The target is an archaeal PhoU domain-containing protein.

Target sequence: MAHYLDTLDDLREGLDTFVEKWANIQRKSVKAIQAVTNTIMQIEHLDGPIGKLESFSDLRENAKGILLVNLYDKLVPALETSIREFTKLMHMFENLRQTSSKIQTLTETMRGNLQDSPDLEDLIGFLDLVMISVRDILNMYESEFLVKLTIFRDFEEGAIEIGVVSNYLTIWGIEPNIEAHARDKLLKDLDEHVELLKDVFSGKTGIRIPDAYKRIQL

Starting binder sequence: MKRRISLREYRRRLRAVFREFDRLQQARSARNGSSGFNVEEFNEDVRDLRAALRRAFYEFRGA

The two are predicted to dock like this:
């Protein structure tokens, strides 16, 4: 059971580390997508009414050329670097999901043996609450990653209407799938439930755990 | 029971959700003018965006 509790601590610590690393990448990525969107809007301005005046034609085309080179040689690749950083962090996400799956398998084994020890019902209930919190946090970040990837693919393909550009910047920045208050509550609940499980397995709560389950290694 | 949507269909729905959020923001800007940003209206539109994104993700991945 010490290995099982160590696994729960690793999951809790890993989620905290993931959230911190994501926030660091996000802060850098906002600067990158801001530069991309600002440049696209500058190009559109050159195609607008002022930019279409005949006396500015040569200056307009030279300025567009400079902006287009900067956009595709520097700014879009910088945004792609942010996507690669998020993608690398999603490897940690998969490790957290695997760890979560191992705990869930143990919970289902305990559920299948419920007739042998009614005290397992309370333990299973706590484990279920832990796994719901983990699932909900992981779903926030997977869905947000897929949003960012979709936005990046649209920039990479160059098929973005000007009216959508500032909207994409807003959506990237607000991270709609990550509700900060809900995430922080889930992390706090996870921390509290893991500590309660430690008290249960140490015998502090009076809940009796069969010896077979005290020695399970994950 | 219900068939989950493909990644291609999920991305199509995301783009539709993005366009609807943009439409809502543009409509409010037109009514309010250049000085008319309203945090409560923006937060309402963000809540609608979140709900639509959650529905799309659920159909793609399940709960």
């Amino acid at each position: 059971m010490a290995h099982y509790l160590d696994t729960l601590d690793d999951l809790r610590e890993g989620l905290d580390t993931f959230v911190e690393k994501w926030a660091n990448i996000q802060r850098k990525s906002v600067k990158a997508i801001q530069a991309v969107t600002n440049t696209i809007m500058q190009i559109e301005h050159l195609d607008g009414p002022i930019g279409k005046l005949e006396s500015f034609s040569d200056l307009r085309e030279n300025a567009k050329g400079i902006l287009l080179v900067n956009l595709y040689d520097k700014l879009v690749p910088a945004l792609e670097t942010s996507i690669r950083e998020f993608t690398k962090l999603m490897h940690m996400f998969e490790n957290l999901r695997q760890t979560s799956s191992k705990i869930q398998t143990l919970t289902e084994t305990m559920r299948g043996n419920l007739q042998d020890s009614p005290d397992l019902e309370d333990l299973i209930g706590f484990l279920d609450l832990v796994m719901i919190s983990v699932r909900d946090i992981l779903n926030m970040y997977e869905s947000e990653f897929l949003v960012k990837l979709t936005i990046f693919r649209d920039f990479e393909e160059g098929a973005i209407e000007i009216g959508v550009v500032s909207n994409y910047l807003t959506i990237w920045g607000i991270e709609p799938n990550i509700e900060a208050h809900a995430r922080d509550k889930l992390l706090k609940d996870l921390d509290e439930h893991v500590e309660l499980l430690k008290d249960v397995f140490s015998g502090k709560t009076g809940i009796r755990i069969p010896d077979a389950y005290k020695r399970i290694q994950l | 029971m219900k068939r989950r949507i493909s990644l291609r269909e999920y991305r199509r729905r995301l783009r539709a959700v993005f366009r609807e959020f943009d439409r809502l923001q543009q409509a409010r800007s037109a009514r309010n003018g250049s000085s008319g940003f309203n945090v409560e209206e923006f937060n309402e539109d963000v809540r609608d965006l979140r709900a639509a994104l959650r529905r799309a993700f659920y159909e793609f991945r399940g709960a």

Every structure and every change in binding described here comes from computer prediction, not from laboratory measurement.

## Candidate 1

Problem: In the parent (the best design so far), Q26 grazes target G163, while R50 hydrogen-bonds to the backbone of target P176 and rests against E179. Would a Q26L/R50M variant be predicted to lose grip on the target?

Solution: Yes, its predicted grip would loosen sharply, and no reliable bound structure emerges. Methionine cannot supply arginine's side-chain hydrogen bond, a plausible cost, though Q26L may also contribute.

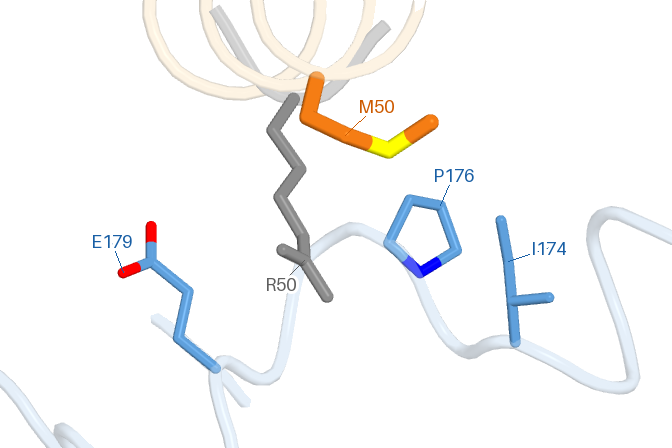
R50M near target I174, P176 and E179, with the old side chain gray, the new one orange and target residues blue. Here and below, any dashes link polar atoms that lie close in one sampled model; a bond that most other predictions lack is treated as absent in the text.

## Candidate 2

Problem: Binder F57 lies against target N139, E142, S143 and L146. Is F57Y, combined with R50M at the contact with target P176, expected to increase affinity?

Solution: No; a large decrease is expected, and the binder's placement is uncertain. R50M is common to both candidates so far, which makes it a suspect and leaves the effect of tyrosine's hydroxyl unknown.

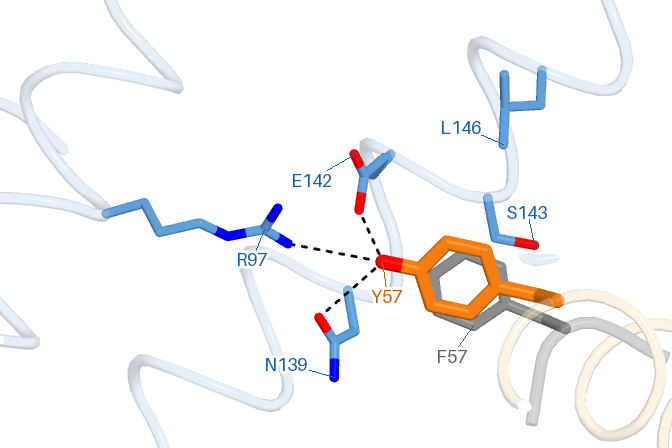
F57Y near target N139, E142, S143 and L146.

## Candidate 3

Problem: L49, on the binder's second helix, touches P176 in a target loop. Is the L49Q variant predicted to bind less or more avidly than the parent?

Solution: Far less avidly, by prediction, with no dependable docking. A polar amide is probably a poor partner for proline's hydrocarbon ring.

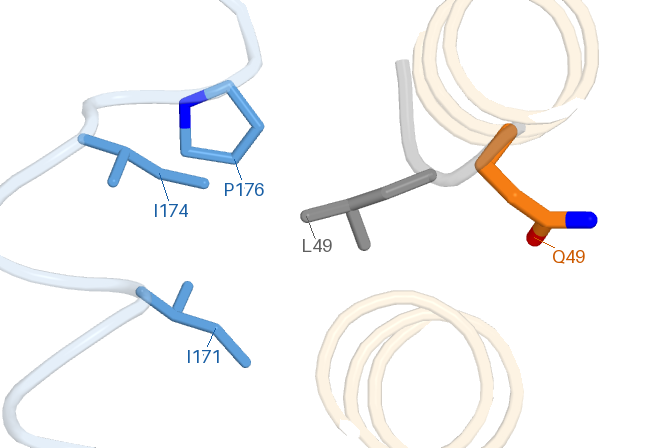
L49Q near target I171, I174 and P176.

## Candidate 4

Problem: Binder F18 nestles among target V147, I151, Y168 and I171 and has a backbone hydrogen bond with N167. Binder F60 touches target L146. Does F18S with F60L strengthen predicted binding?

Solution: No, predicted binding gets much weaker. L60 still meets target L146, but S18 only skims V164, N167, Y168 and I171. Binder L14 and F21 lose hydrophobic contacts, although R11 gains salt bridges to target D154 and E157. Emptying the hydrophobic patch beneath F18 is the likelier cause, but neither change is tested alone.

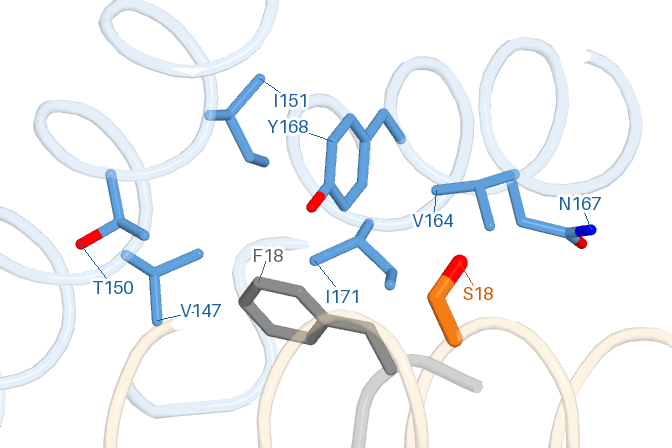
F18S near target V147, I151, N167, Y168 and I171.

## Candidate 5

Problem: Binder Y10 leans on target L146, and binder R54 forms a salt bridge with target E179. Would a Y10S/R54Y variant be predicted to lose grip?

Solution: Yes, its modelled grip would loosen greatly, leaving no trustworthy complex. The changes remove a packing ring and a complementary charge together, and either loss could matter.

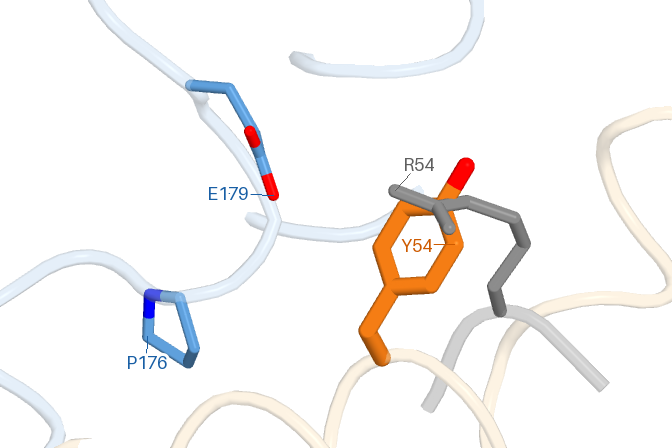
R54Y near target P176 and E179.

## Candidate 6

Problem: L14, on the binder's first helix, sits against target V147 and T150. Is L14A expected to increase affinity?

Solution: No; a steep decrease is expected, and the binder finds no clear position. Alanine is probably too short to fill the space that leucine fits.

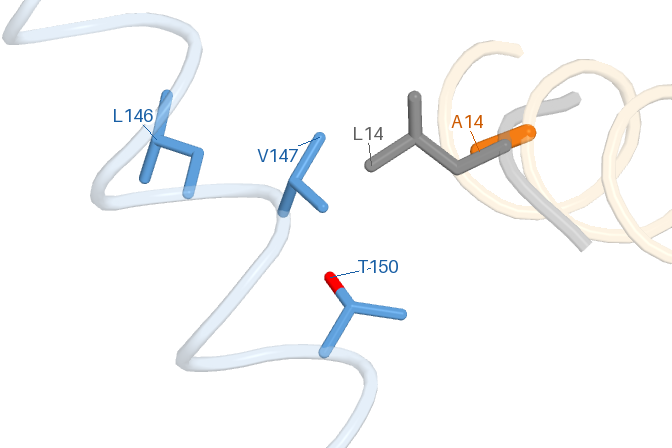
L14A, laid onto the parent's pose, near target L146, V147 and T150.

## Candidate 7

Problem: Binder F42 covers target T170, and binder R54 pairs with target E179. Is the F42T/R54N variant predicted to bind less or more avidly than the parent?

Solution: The prediction is much less avidly. T42 makes no consistent contact, N54 merely brushes target N177, and binder R61 lies near the similarly charged target R97. Lost packing and the missing salt bridge may both contribute.

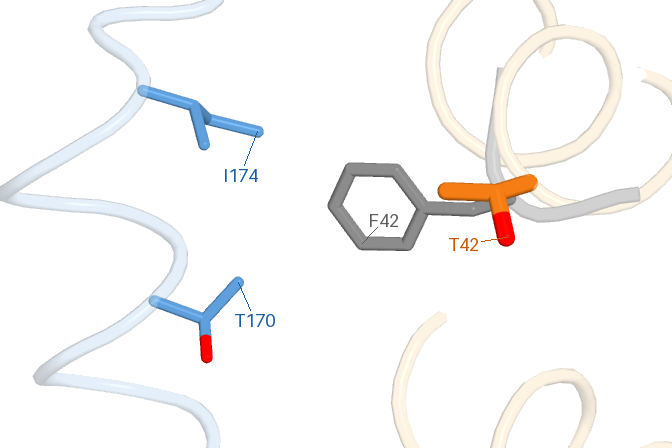
F42T near target T170 and I174.

## Candidate 8

Problem: Binder F18 fills the patch of target V147, I151, Y168 and I171, while binder L53 contacts target V147, P176 and N177. Does F18L with L53F strengthen predicted binding?

Solution: No, predicted binding gets far weaker, with no convincing bound arrangement. Leucine may cover the patch less fully than phenylalanine, but this pair cannot show which change is responsible.

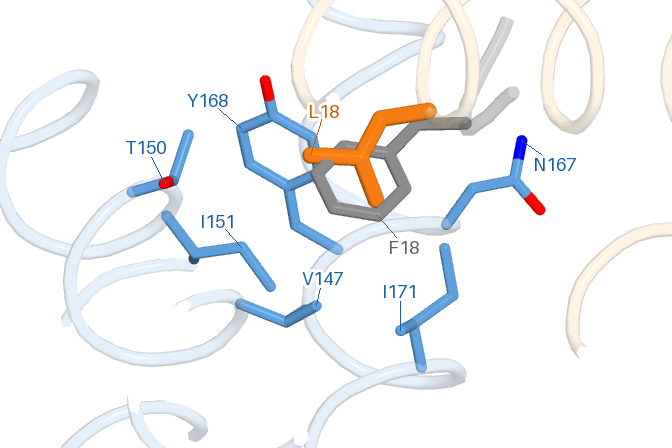
F18L near target V147, I151, Y168 and I171.

## Candidate 9

Problem: Binder R11 lies along target T150. Would an R11A variant be predicted to lose grip?

Solution: Yes, its computed grip would loosen severely, and its position becomes unreliable. One modest contact does not explain so large a drop; arginine's charge or long hydrocarbon stem may matter.

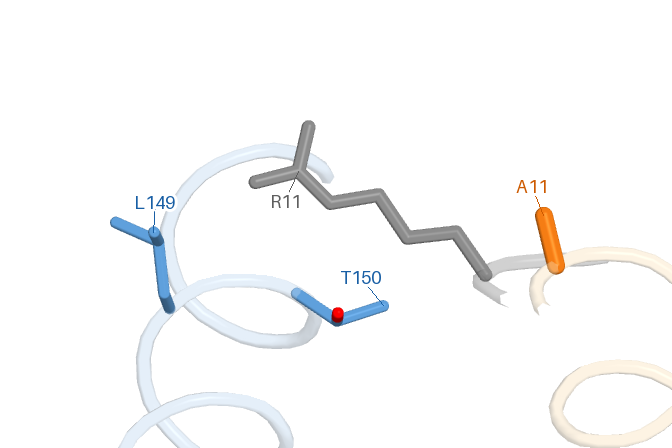
R11A, laid onto the parent's pose, near target L149 and T150.

## Candidate 10

Problem: Binder F18 occupies the hydrophobic patch around target I151, and binder Q26 just reaches target G163. Is F18Y with Q26S expected to increase affinity?

Solution: No; a large decrease is expected, without a credible docked structure. A hydroxyl may be hard to bury in this patch, though Q26S could share the blame.

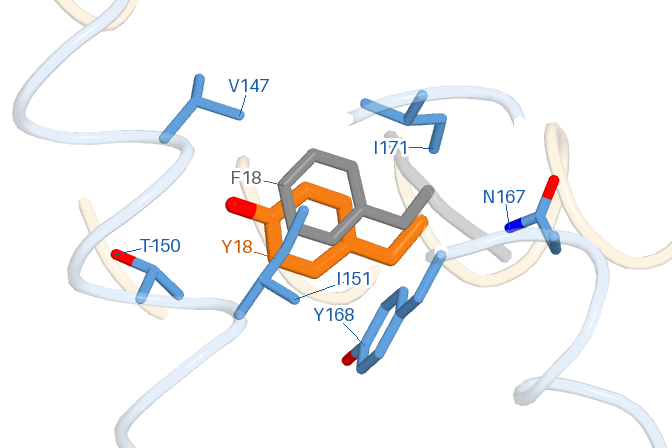
F18Y, laid onto the parent's pose, near target V147, I151, Y168 and I171.

## Candidate 11

Problem: Binder L53 is tucked against target V147, P176 and N177. Is the L53E variant predicted to bind less or more avidly than the parent?

Solution: Much less avidly, as modelled. E53 hydrogen-bonds to target S143, but the binder shifts, and its R15, F18 and F42 lose packing on target T150, V147 and T170, respectively. A charge probably cannot settle into this largely nonpolar site.

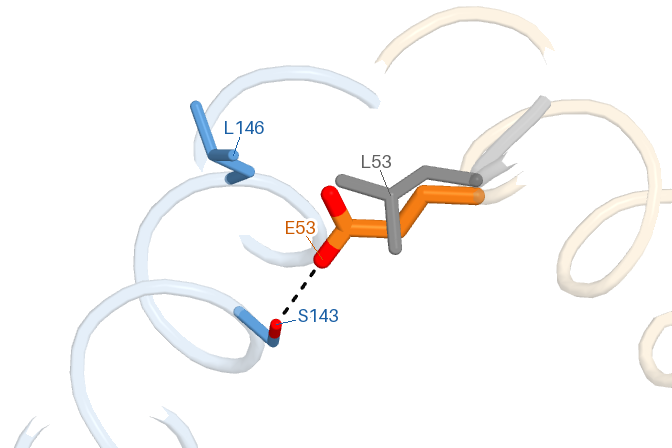
L53E near target S143 and L146, with the parent laid onto the new pose.

## Candidate 12

Problem: Binder R50 hydrogen-bonds to the backbone of target P176 and touches E179. Does R50Y strengthen predicted binding?

Solution: No, predicted binding gets far weaker, and no well-defined complex forms. This lone change shows that position 50 matters. A rigid ring probably cannot reproduce arginine's flexible reach to the backbone.

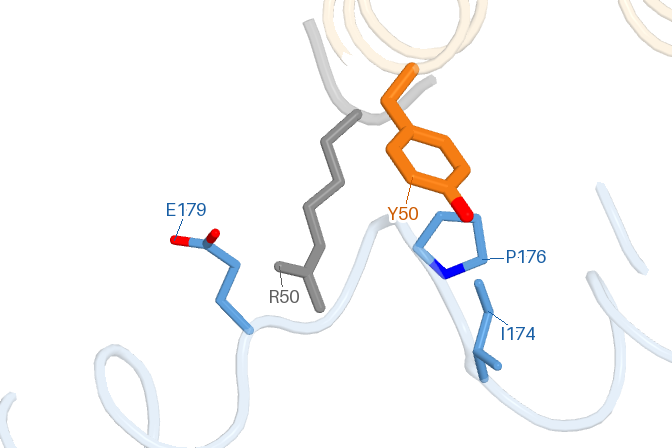
R50Y near target I174, P176 and E179.

## Candidate 13

Problem: D22, on the binder's first helix, presses against target N167. Would a D22A variant be predicted to lose grip?

Solution: No, its predicted grip would tighten, and it becomes the parent. A22 contacts both target V164 and N167. Binder F18 gains target T150 while giving up its backbone hydrogen bond with N167, and binder Q25 now touches N167. A small, helix-favoring methyl group likely suits this spot better than a carboxylate that must shed water.

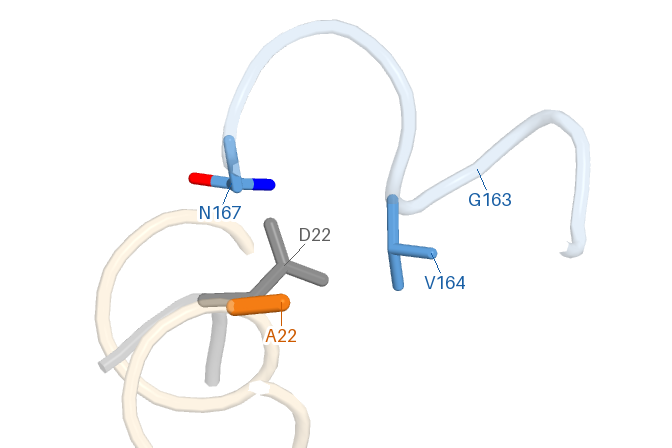
D22A near target G163, V164 and N167.

## Candidate 14

Problem: In the D22A parent, F57 rests on target N139, E142 and S143. Is F57R expected to increase affinity?

Solution: No; a large decrease is expected. R57 makes only glancing contact with target N139, S143 and N177 and forms no salt bridge with E142. Binder Q26 gains a hydrogen bond to the backbone of target G163. Although the surface around position 57 is polar, it seems to favor a broad, flat ring.

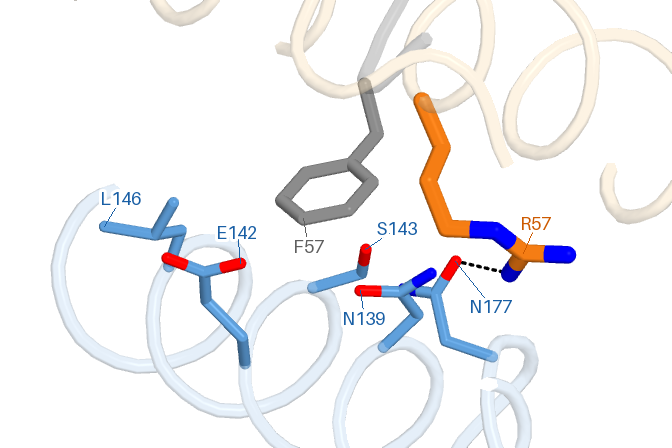
F57R near target N139, E142, S143 and N177.

## Candidate 15

Problem: Binder Y10 touches target L146, and binder R50 lies against target P176, hydrogen-bonding to its backbone. Is the Y10W/R50F variant predicted to bind less or more avidly than the parent?

Solution: Far less avidly, according to the prediction. W10 reaches target S143 and L146, and F50 meets I171 and P176, but the hydrogen bond disappears. Binder F18, F42 and L49 lose contact with target T150, T170 and P176, respectively. This fits a need for arginine at position 50, though Y10W is not tested separately.

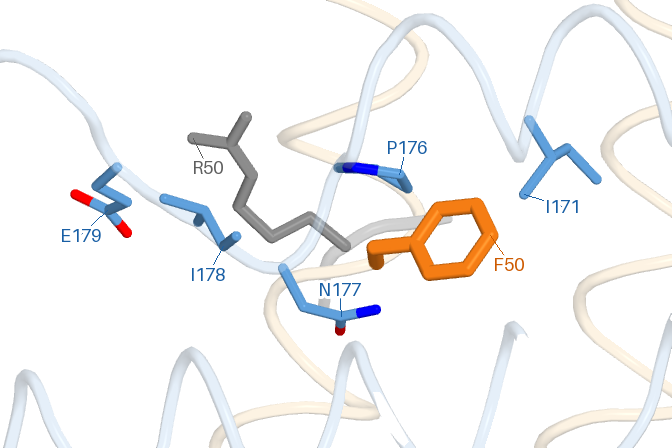
R50F near target I171, P176 and E179.

## Candidate 16

Problem: Binder L14 contacts target V147 and T150. Does L14Y strengthen predicted binding?

Solution: No, predicted binding gets much weaker, and the binder cannot be placed with confidence. With alanine also disfavored, the site appears to need a medium-sized hydrophobic side chain.

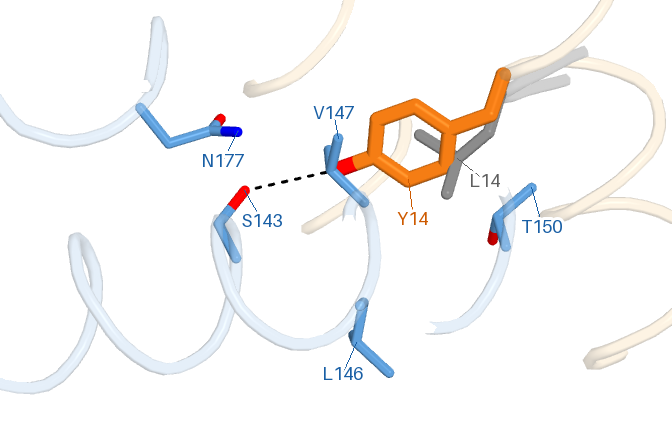
L14Y near target L146, V147 and T150.

## Candidate 17

Problem: Binder L53 contacts target V147, P176 and N177, and the binder's terminal A63 grazes target N139. Would an L53F/A63R variant be predicted to lose grip?

Solution: No, its predicted grip would tighten, and both changes are kept. F53 retains leucine's partners and adds target I171. R63 packs against target N139, makes hydrogen bonds to it, one involving backbone, and forms a salt bridge with E142, despite the nearby positive charge of R97. Binder R11 also regains target T150. Fuller packing and the new polar bonds may each help, and neither change can be credited alone. Since F53 fits here, F18L looks the likelier problem in candidate 8.

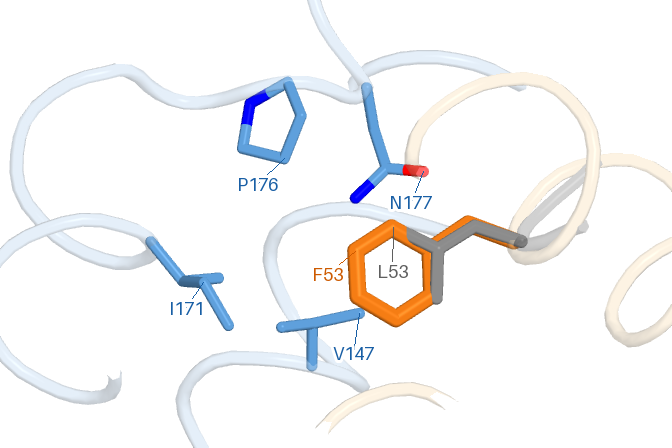
L53F near target V147, I171, P176 and N177.

## What the predictions favor

The best design overall carries D22A, L53F and A63R, and its interface is predicted with confidence.

Final sequence: MKRRISLREYRRRLRAVFREFARLQQARSARNGSSGFNVEEFNEDVRDLRAAFRRAFYEFRGR

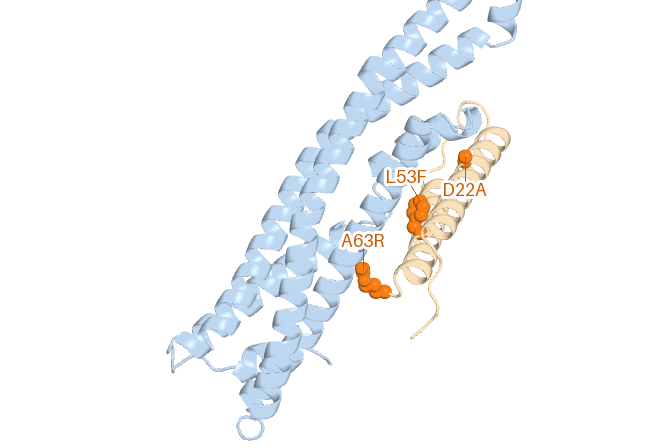
The final complex, with the target pale blue, the binder pale orange and side chains that differ from the start as orange spheres.

The predictions favor a hydrophobic center across target V147, I151, Y168, I171 and P176. On the binder, that means leucine at 14 and 49, phenylalanine at 18, and leucine or phenylalanine at 53. Binder F57 covers the surface around target S143, while Y10, F42 and F60 pack at the edges. Alanine is favored over aspartate at 22.

Around this center, the predictions favor binder arginines: R11 along target T150, and R50 at the backbone of target P176. The final model also has salt bridges from binder R15 to target D154, R19 to E161, R54 to E179, and both R61 and R63 to E142.

The changes to avoid are polar or charged side chains at 49 and 53, arginine at 57, much smaller or larger residues at 14, and loss of arginine at 11 or 50. Replacements at 10, 18, 26, 42, 54 and 60 fare poorly too, but appear only in pairs, so their individual costs remain uncertain.